Mutating a minibinder against a Thermoplasmata phosphatase-domain protein

The surface covered by this binder combines exposed hydrophobic side chains, mostly on helices, with scattered charges and neighbouring loops. It belongs to a phosphotyrosine protein phosphatase I domain-containing protein from Thermoplasmata. The 64-residue binder meets it with two helices and their connecting loop. All structures and binding effects described here are predicted by computation, and none has been measured at the bench.

Target sequence: MAKKSAKKMRVLFVDEKNDTTSQLAEHYANSLFGDRCEAFSAGPKHDIVDCEMISVAYMSGEDLRKQVSKDFKDEYGLLPRDGEFDYVVFLLKSVYDEWAPRTPWQGRQILADLGGIKDYEYTDDKELMEAYQMLMAKVRGWVSDNIGDAERLKAAVSA

Starting binder: MSFESLSFSQQRLIIFLMIVAELIDELENNGDPNLTPKAREYVAERYIEEFEYVAERLEKELKQ

In silico complex, binder last:
């Protein structure tokens, strides 16, 4: 490892639409480990960033309003032009199964099937907020455990 | 000033409306300079749809 060159580890987080879970993973990786990690996110599709997620995060003191949903074409030019990452982390099993063999992004691949907000049930605004908070805690926990531990991250690489 | 006296649901809907309105305003007036015309059109349509959805939820809350 070339510690003197101080090159940041590049991580791409991938889910279906880059609107919720992958945006959270990017945010936590950059906010918690930005001194040694440069995180990005994308999906095979894009939409807009989940406004409910932005609202819930805002109420807890986190500002996700500048986040941008991107697909693999990267029409916004927000991903590294060389397409090279140290790791590509798939956050949804279905996306991994379809896209890991054909992803345009280079890097060691990890399946971290964290799911998304659709895995949670809620009947009112309080339960909705709690569902987002649970997803946020799940994603933050994975990022803390794996992005924060180089040996654990290497061990997570898929076959 | 009366925000703290509102119900939890009312507070959340107001914050949601502010966030969506700010996203629309940023797109229209000082939008991300990296957006292509095609991307801007798509994002504008989707944010307007989300704003209308939130407005319907607020109307329901007000009719309680």
């Amino acid at each position: 490892m070339a510690k003197k060159s101080a090159k940041k580890m590049r991580v791409l987080f991938v889910d279906e639409k880059n609107d919720t879970t992958s945006q959270l993973a990017e945010h936590y990786a950059n906010s918690l480990f930005g001194d040694r990690c440069e995180a990005f996110s994308a999906g095979p599709k894009h939409d807009i960033v989940d406004c409910e997620m932005i609202s819930v995060a805002y109420m807890s003191g986190e500002d996700l309003r500048k986040q941008v949903s991107k697909d693999f074409k990267d029409e916004y030019g927000l991903l590294p032009r060389d397409g090279e990452f140290d790791y590509v982390v798939f956050l949804l099993k279905s996306v991994y199964d379809e896209w890991a063999p054909r992803t345009p992004w280079q890097g060691r691949q990890i399946l971290a099937d964290l799911g998304g907000i659709k895995d949670y049930e809620y009947t009112d605004d309080k339960e909705l907020m709690e569902a987002y908070q649970m997803l946020m805690a799940k994603v933050r926990g994975w990022v803390s455990d794996n992005i924060g531990d180089a040996e654990r991250l290497k061990a997570a690489v898929s076959a | 000033m009366s925000f703290e006296s509102l119900s939890f649901s009312q507070q959340r809907l107001i914050i949601f409306l502010m966030i969506v309105a700010e996203l629309i305003d940023e797109l229209e007036n000082n939008g991300d300079p990296n957006l292509t015309p095609k991307a801007r059109e798509y994002v504008a349509e989707r944010y307007i749809e989300e704003f209308e959805y939130v407005a319907e939820r607020l109307e329901k809350e007000l009719k309680q």

Target residues C51, I54, S55, Y58 and M59 form a helical face, with acidic target E52 alongside. Another helix presents target D125, K126 and M129, while loops supply target D47, I48, R65, K66, V68, E75 and Y76. Below, target residues are always labelled as such, and all others are the binder's. Each variant is made from, and compared with, the current lead, initially the starting binder.

1. D32S+T36V decreases predicted affinity. Both positions lie in the loop, where D32 has no lasting contact and T36 only grazes target E75. The variant cannot be placed reliably on the target, and these sparse contacts do not explain the loss.

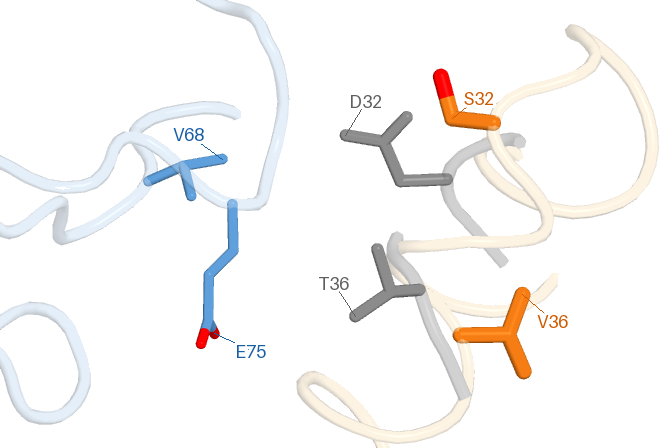
D32S+T36V is overlaid on the earlier pose near target V68 and E75, with old side chains gray, new ones orange and target residues blue. Only one of the repeated predictions is pictured each time, with dashes for its possible hydrogen bonds; the text follows the consensus of the predictions, so the two can differ.

2. The F8W+R46Q variant is predicted to bind more weakly. In the current lead, F8 of helix 1 rests against target D125, K126 and M129, while R46 of helix 2 forms a salt bridge with target D47 and touches target I48. Tryptophan adds bulk and glutamine removes a charge. Either could be responsible, and there is no dependable model of the complex to consult.

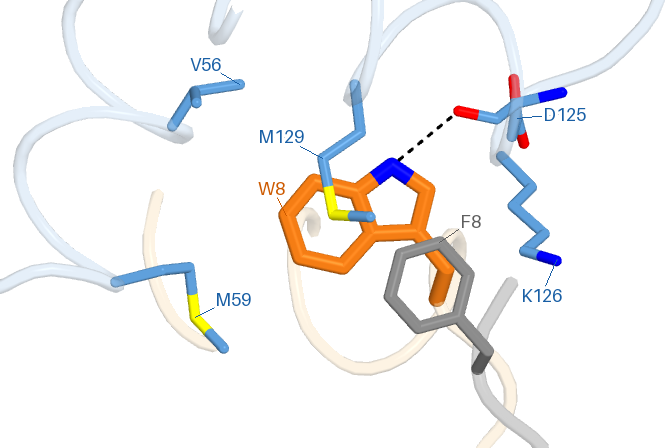
F8W is shown with target V56, M59, D125, K126 and M129.

3. With R57L, predicted affinity decreases. R57, on helix 2, pairs with the carboxylate of target D125, which leucine cannot do. The new binding geometry is uncertain, but a positive charge probably suits this acidic region.

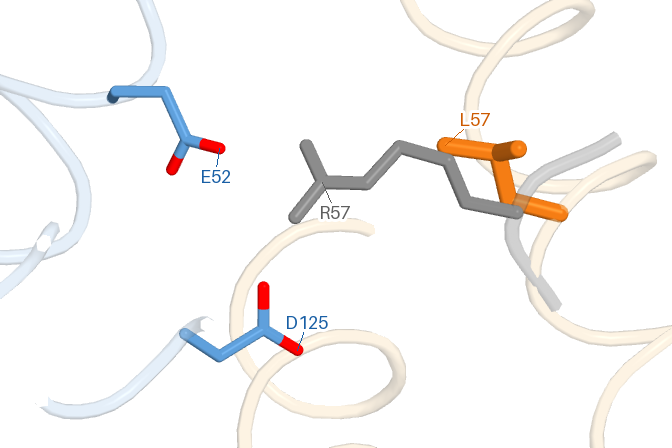
R57L is shown beside target E52 and D125.

4. L23I greatly increases predicted affinity and becomes the current lead. On helix 1, leucine only skims target I54 and R65, whereas isoleucine settles against both. I19 also gains contact with target R65, although Y42 loses its packing against target D47. Since the two side chains are isomers, the gain probably comes from shape, with the branch nearer the backbone fitting this surface better.

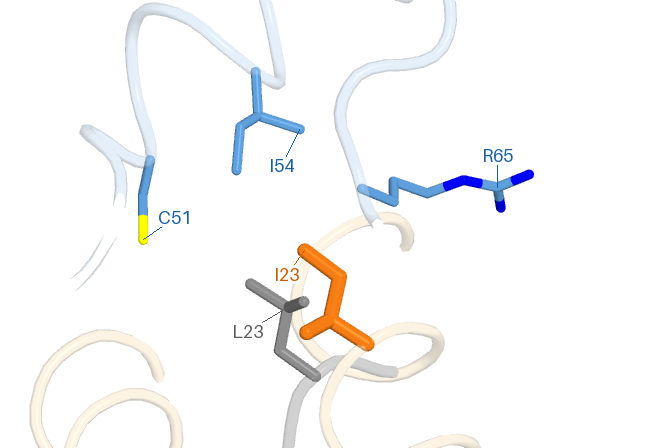
L23I is shown with target C51, I54 and R65.

5. Predicted affinity decreases sharply with R46I+E50D, and no reliable complex emerges. Isoleucine cannot keep the salt bridge from R46 to target D47, and aspartate shortens a helix 2 side chain that lay against target C51. This variant alone cannot apportion the loss.

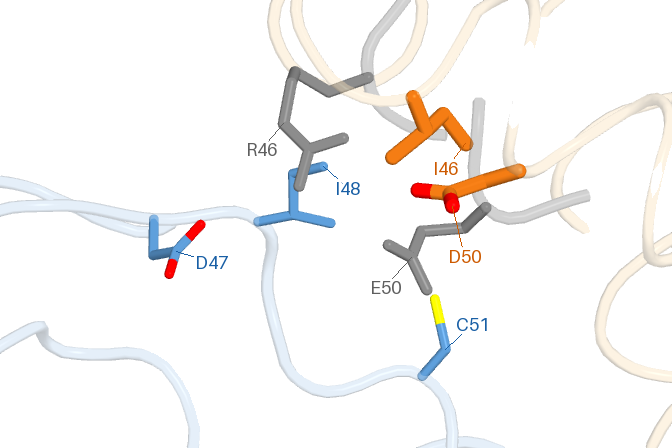
R46I+E50D is shown with target D47, I48 and C51.

6. I15V+Y47A is predicted to bind far more weakly. I15 on helix 1 touches target M59, and Y47 on helix 2 covers target I48 and C51. Both mutations remove nonpolar surface, which may be why the binder no longer finds a well-defined position.

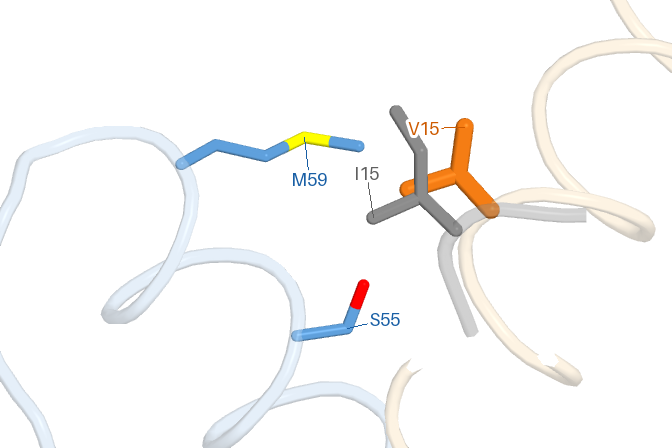
I15V is shown beside target S55 and M59.

7. R46K brings a large decrease in predicted affinity. Lysine retains the positive charge and the contact with target I48, but the salt bridge to target D47 disappears, and I23 parts from target I54. Charge alone seems insufficient here: the bridge may require arginine's longer reach and its flat, hydrogen-bonding guanidinium group.

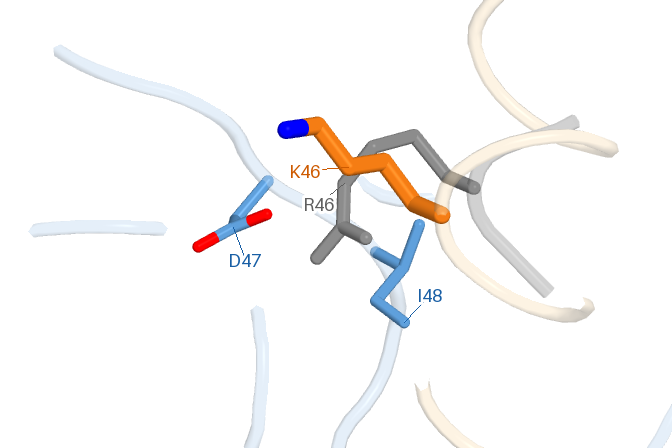
R46K is shown with target D47 and I48.

8. The I19V variant is predicted to bind more tightly and takes over as the current lead. This helix 1 isoleucine contacts target S55, Y58 and R65, and valine keeps only the latter two. Removing a methylene may relieve crowding near the serine, though the contacts alone do not account for the gain.

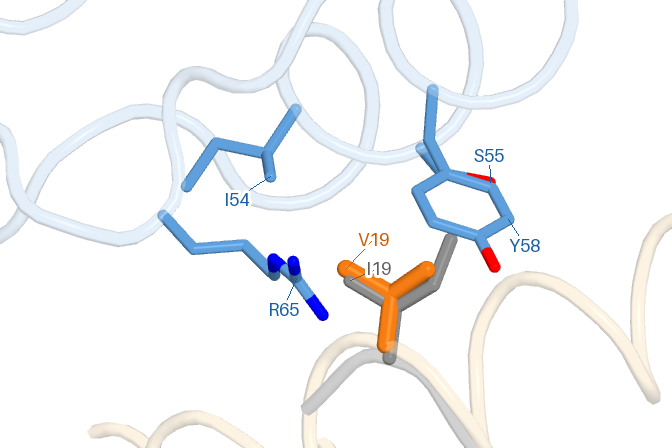
I19V is shown among target I54, S55, Y58 and R65.

9. F16E leaves predicted affinity essentially unchanged, and the current lead stands. On helix 1, glutamate lies against target C51, E52 and S55 as phenylalanine did, but brings a like charge close to target E52. R12 loses its salt bridge to that residue and gains a hydrogen bond to target S55, and both F8 and R12 reach target M59. Contacts of I23 with target I54 and of N34 with target L78 lapse. The gains and losses appear to cancel.

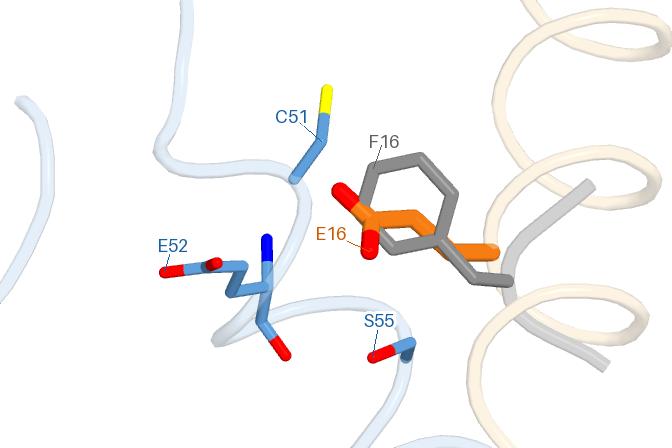
F16E is shown with target C51, E52 and S55.

10. R46K, now in a binder carrying V19, decreases predicted affinity. Lysine again touches target I48 without bridging to target D47. No other contact is lost this time, which strengthens the inference that the bridge itself matters.

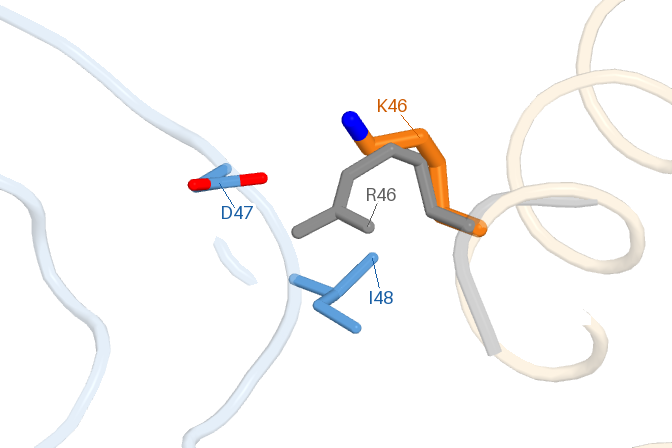
R46K is shown beside target D47 and I48.

11. With R46I alone, the binder is predicted to bind much more weakly, and its placement becomes uncertain. Isoleucine might suit target I48, but offers nothing to target D47. This suggests that the same mutation could have been enough to cause the loss in variant 5.

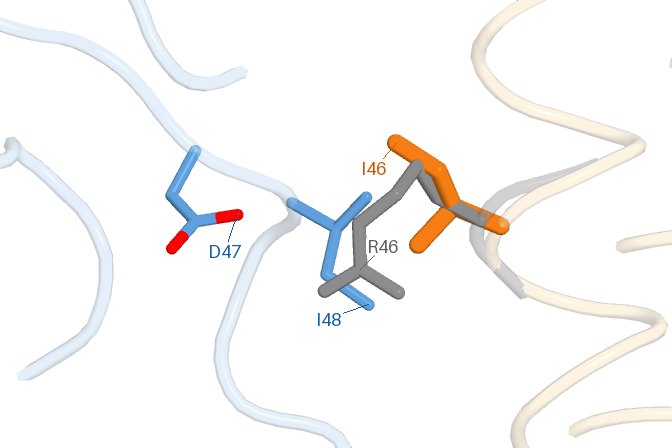
R46I is shown with target D47 and I48.

12. V20P decreases predicted affinity steeply and leaves no trustworthy bound structure. V20 sits within helix 1, against target C51. Proline lacks the amide hydrogen needed for helical hydrogen bonding, so it probably distorts a helix that carries much of the interface.

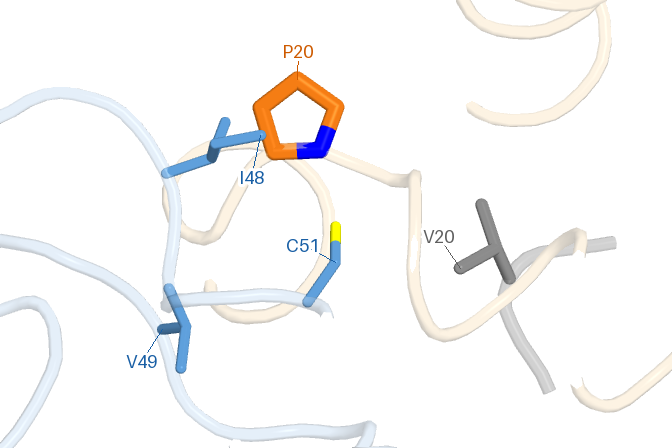
V20P is overlaid on the earlier pose near target I48, V49 and C51.

13. Predicted affinity increases with F16E+Y42K, and both mutations enter the current lead. On helix 2, Y42 only brushes target D47, whereas K42 forms a salt bridge with target E75. E16 keeps the same neighbours as phenylalanine, including the like-charged target E52. Elsewhere, F8 gains target M59, R12 hydrogen-bonds to target S55, and L35 replaces N34 against target L78, while I23 leaves target I54 and R57 loses its bridge to target D125. Because F16E alone was neutral in the same background, Y42K and its new charge pair are the likely source of the gain.

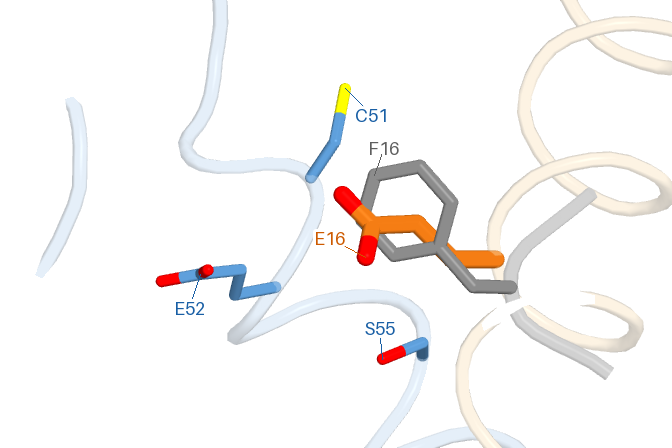
F16E is shown beside target C51, E52 and S55.

14. F8H+I23M is predicted to bind far more weakly. F8 nestles among target M59, D125, K126 and M129, but the smaller, more polar histidine makes only glancing contact with the methionines. M23 keeps isoleucine's contact with target R65. Although R12 and I15 gain some packing, V19 loses target Y58, L35 loses target L78, and E26 no longer bridges to target K66. Poorer burial at position 8 is a plausible cause, but the altered shape at position 23 may contribute.

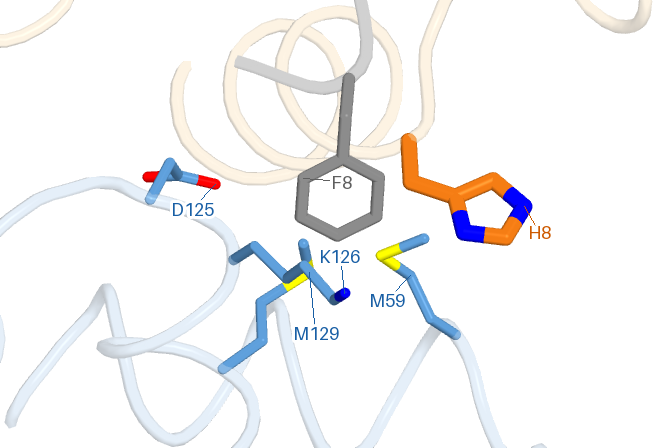
F8H is shown with target M59, D125, K126 and M129.

15. E26D+D32F increases predicted affinity, and the pair is carried forward. On helix 1, the shorter D26 preserves the salt bridge to target K66 and now also packs against it. In the loop, where D32 had no regular partner, F32 lies on target K66 and V68. G31 adds a backbone hydrogen bond to target K66, while S9 loses its hydrogen bond to target D125. Surrounding the lysine with both polar and nonpolar partners probably helps, although neither mutation is tested alone.

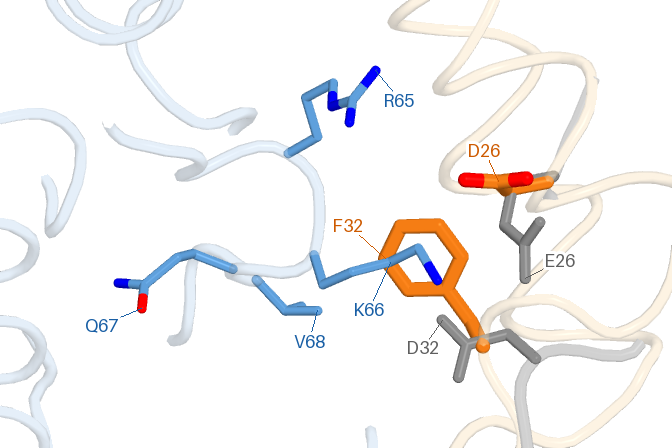
E26D+D32F is shown with target R65, K66, Q67 and V68.

16. With Y47K, predicted affinity decreases greatly. The tyrosine covers target I48 and C51 and hydrogen-bonds to the backbone of target V49, whereas lysine retains only target I48. Farther away, F8 loses target D125, K126 and M129, which suggests that the binder shifts. New contacts from R12 to target M129 and from V43 to target I48 apparently do not compensate.

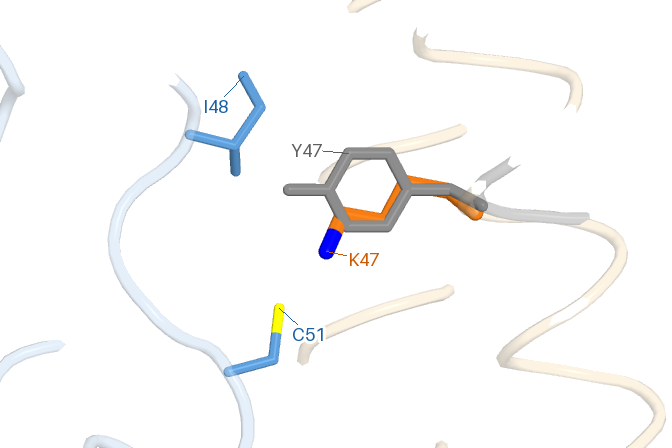
Y47K is shown near target I48 and C51, with the old binder overlaid on the new pose.

The best design is variant 15, which carries F16E+I19V+L23I+E26D+D32F+Y42K and is predicted to bind far more tightly than the starting binder. Its interface is modelled with confidence.

Final binder: MSFESLSFSQQRLIIELMVVAEIIDDLENNGFPNLTPKAREKVAERYIEEFEYVAERLEKELKQ

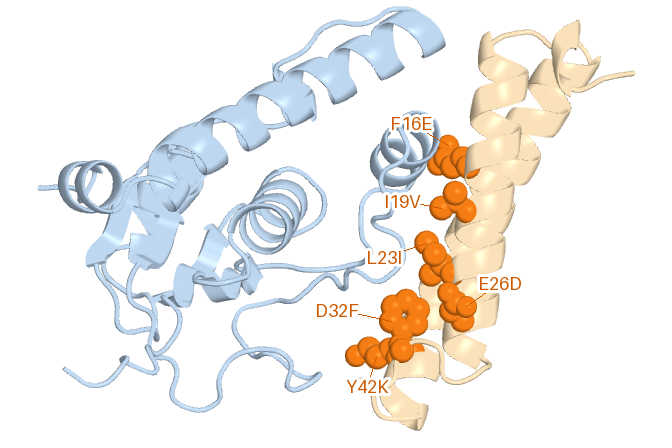
The whole final complex is shown with the target pale blue, the binder pale orange and side chains that differ from the start as orange spheres.

Against this target, the predictions favor closely fitted nonpolar side chains along helix 1: phenylalanine at position 8 between target M59 and M129, valine at 19 against target Y58, and isoleucine at 23 against target R65. Position 16 is more permissive, accepting phenylalanine or glutamate. On helix 2, they favor tyrosine at 47, which combines packing with a hydrogen bond to the target backbone.

Around these residues, the predictions favor well-placed charges. Arginine at 46 pairs with target D47, lysine at 42 with target E75, and E22 with target R65, while R12 and R57 serve the acidic region of target E52 and D125. Aspartate at 26 and phenylalanine at 32 are favored together around target K66. The changes to avoid, on this computed evidence, are proline within helix 1, leucine at 57, lysine at 47 and replacement of R46, even by lysine. Replacing F8 is also suspect, although it is tested only alongside other mutations.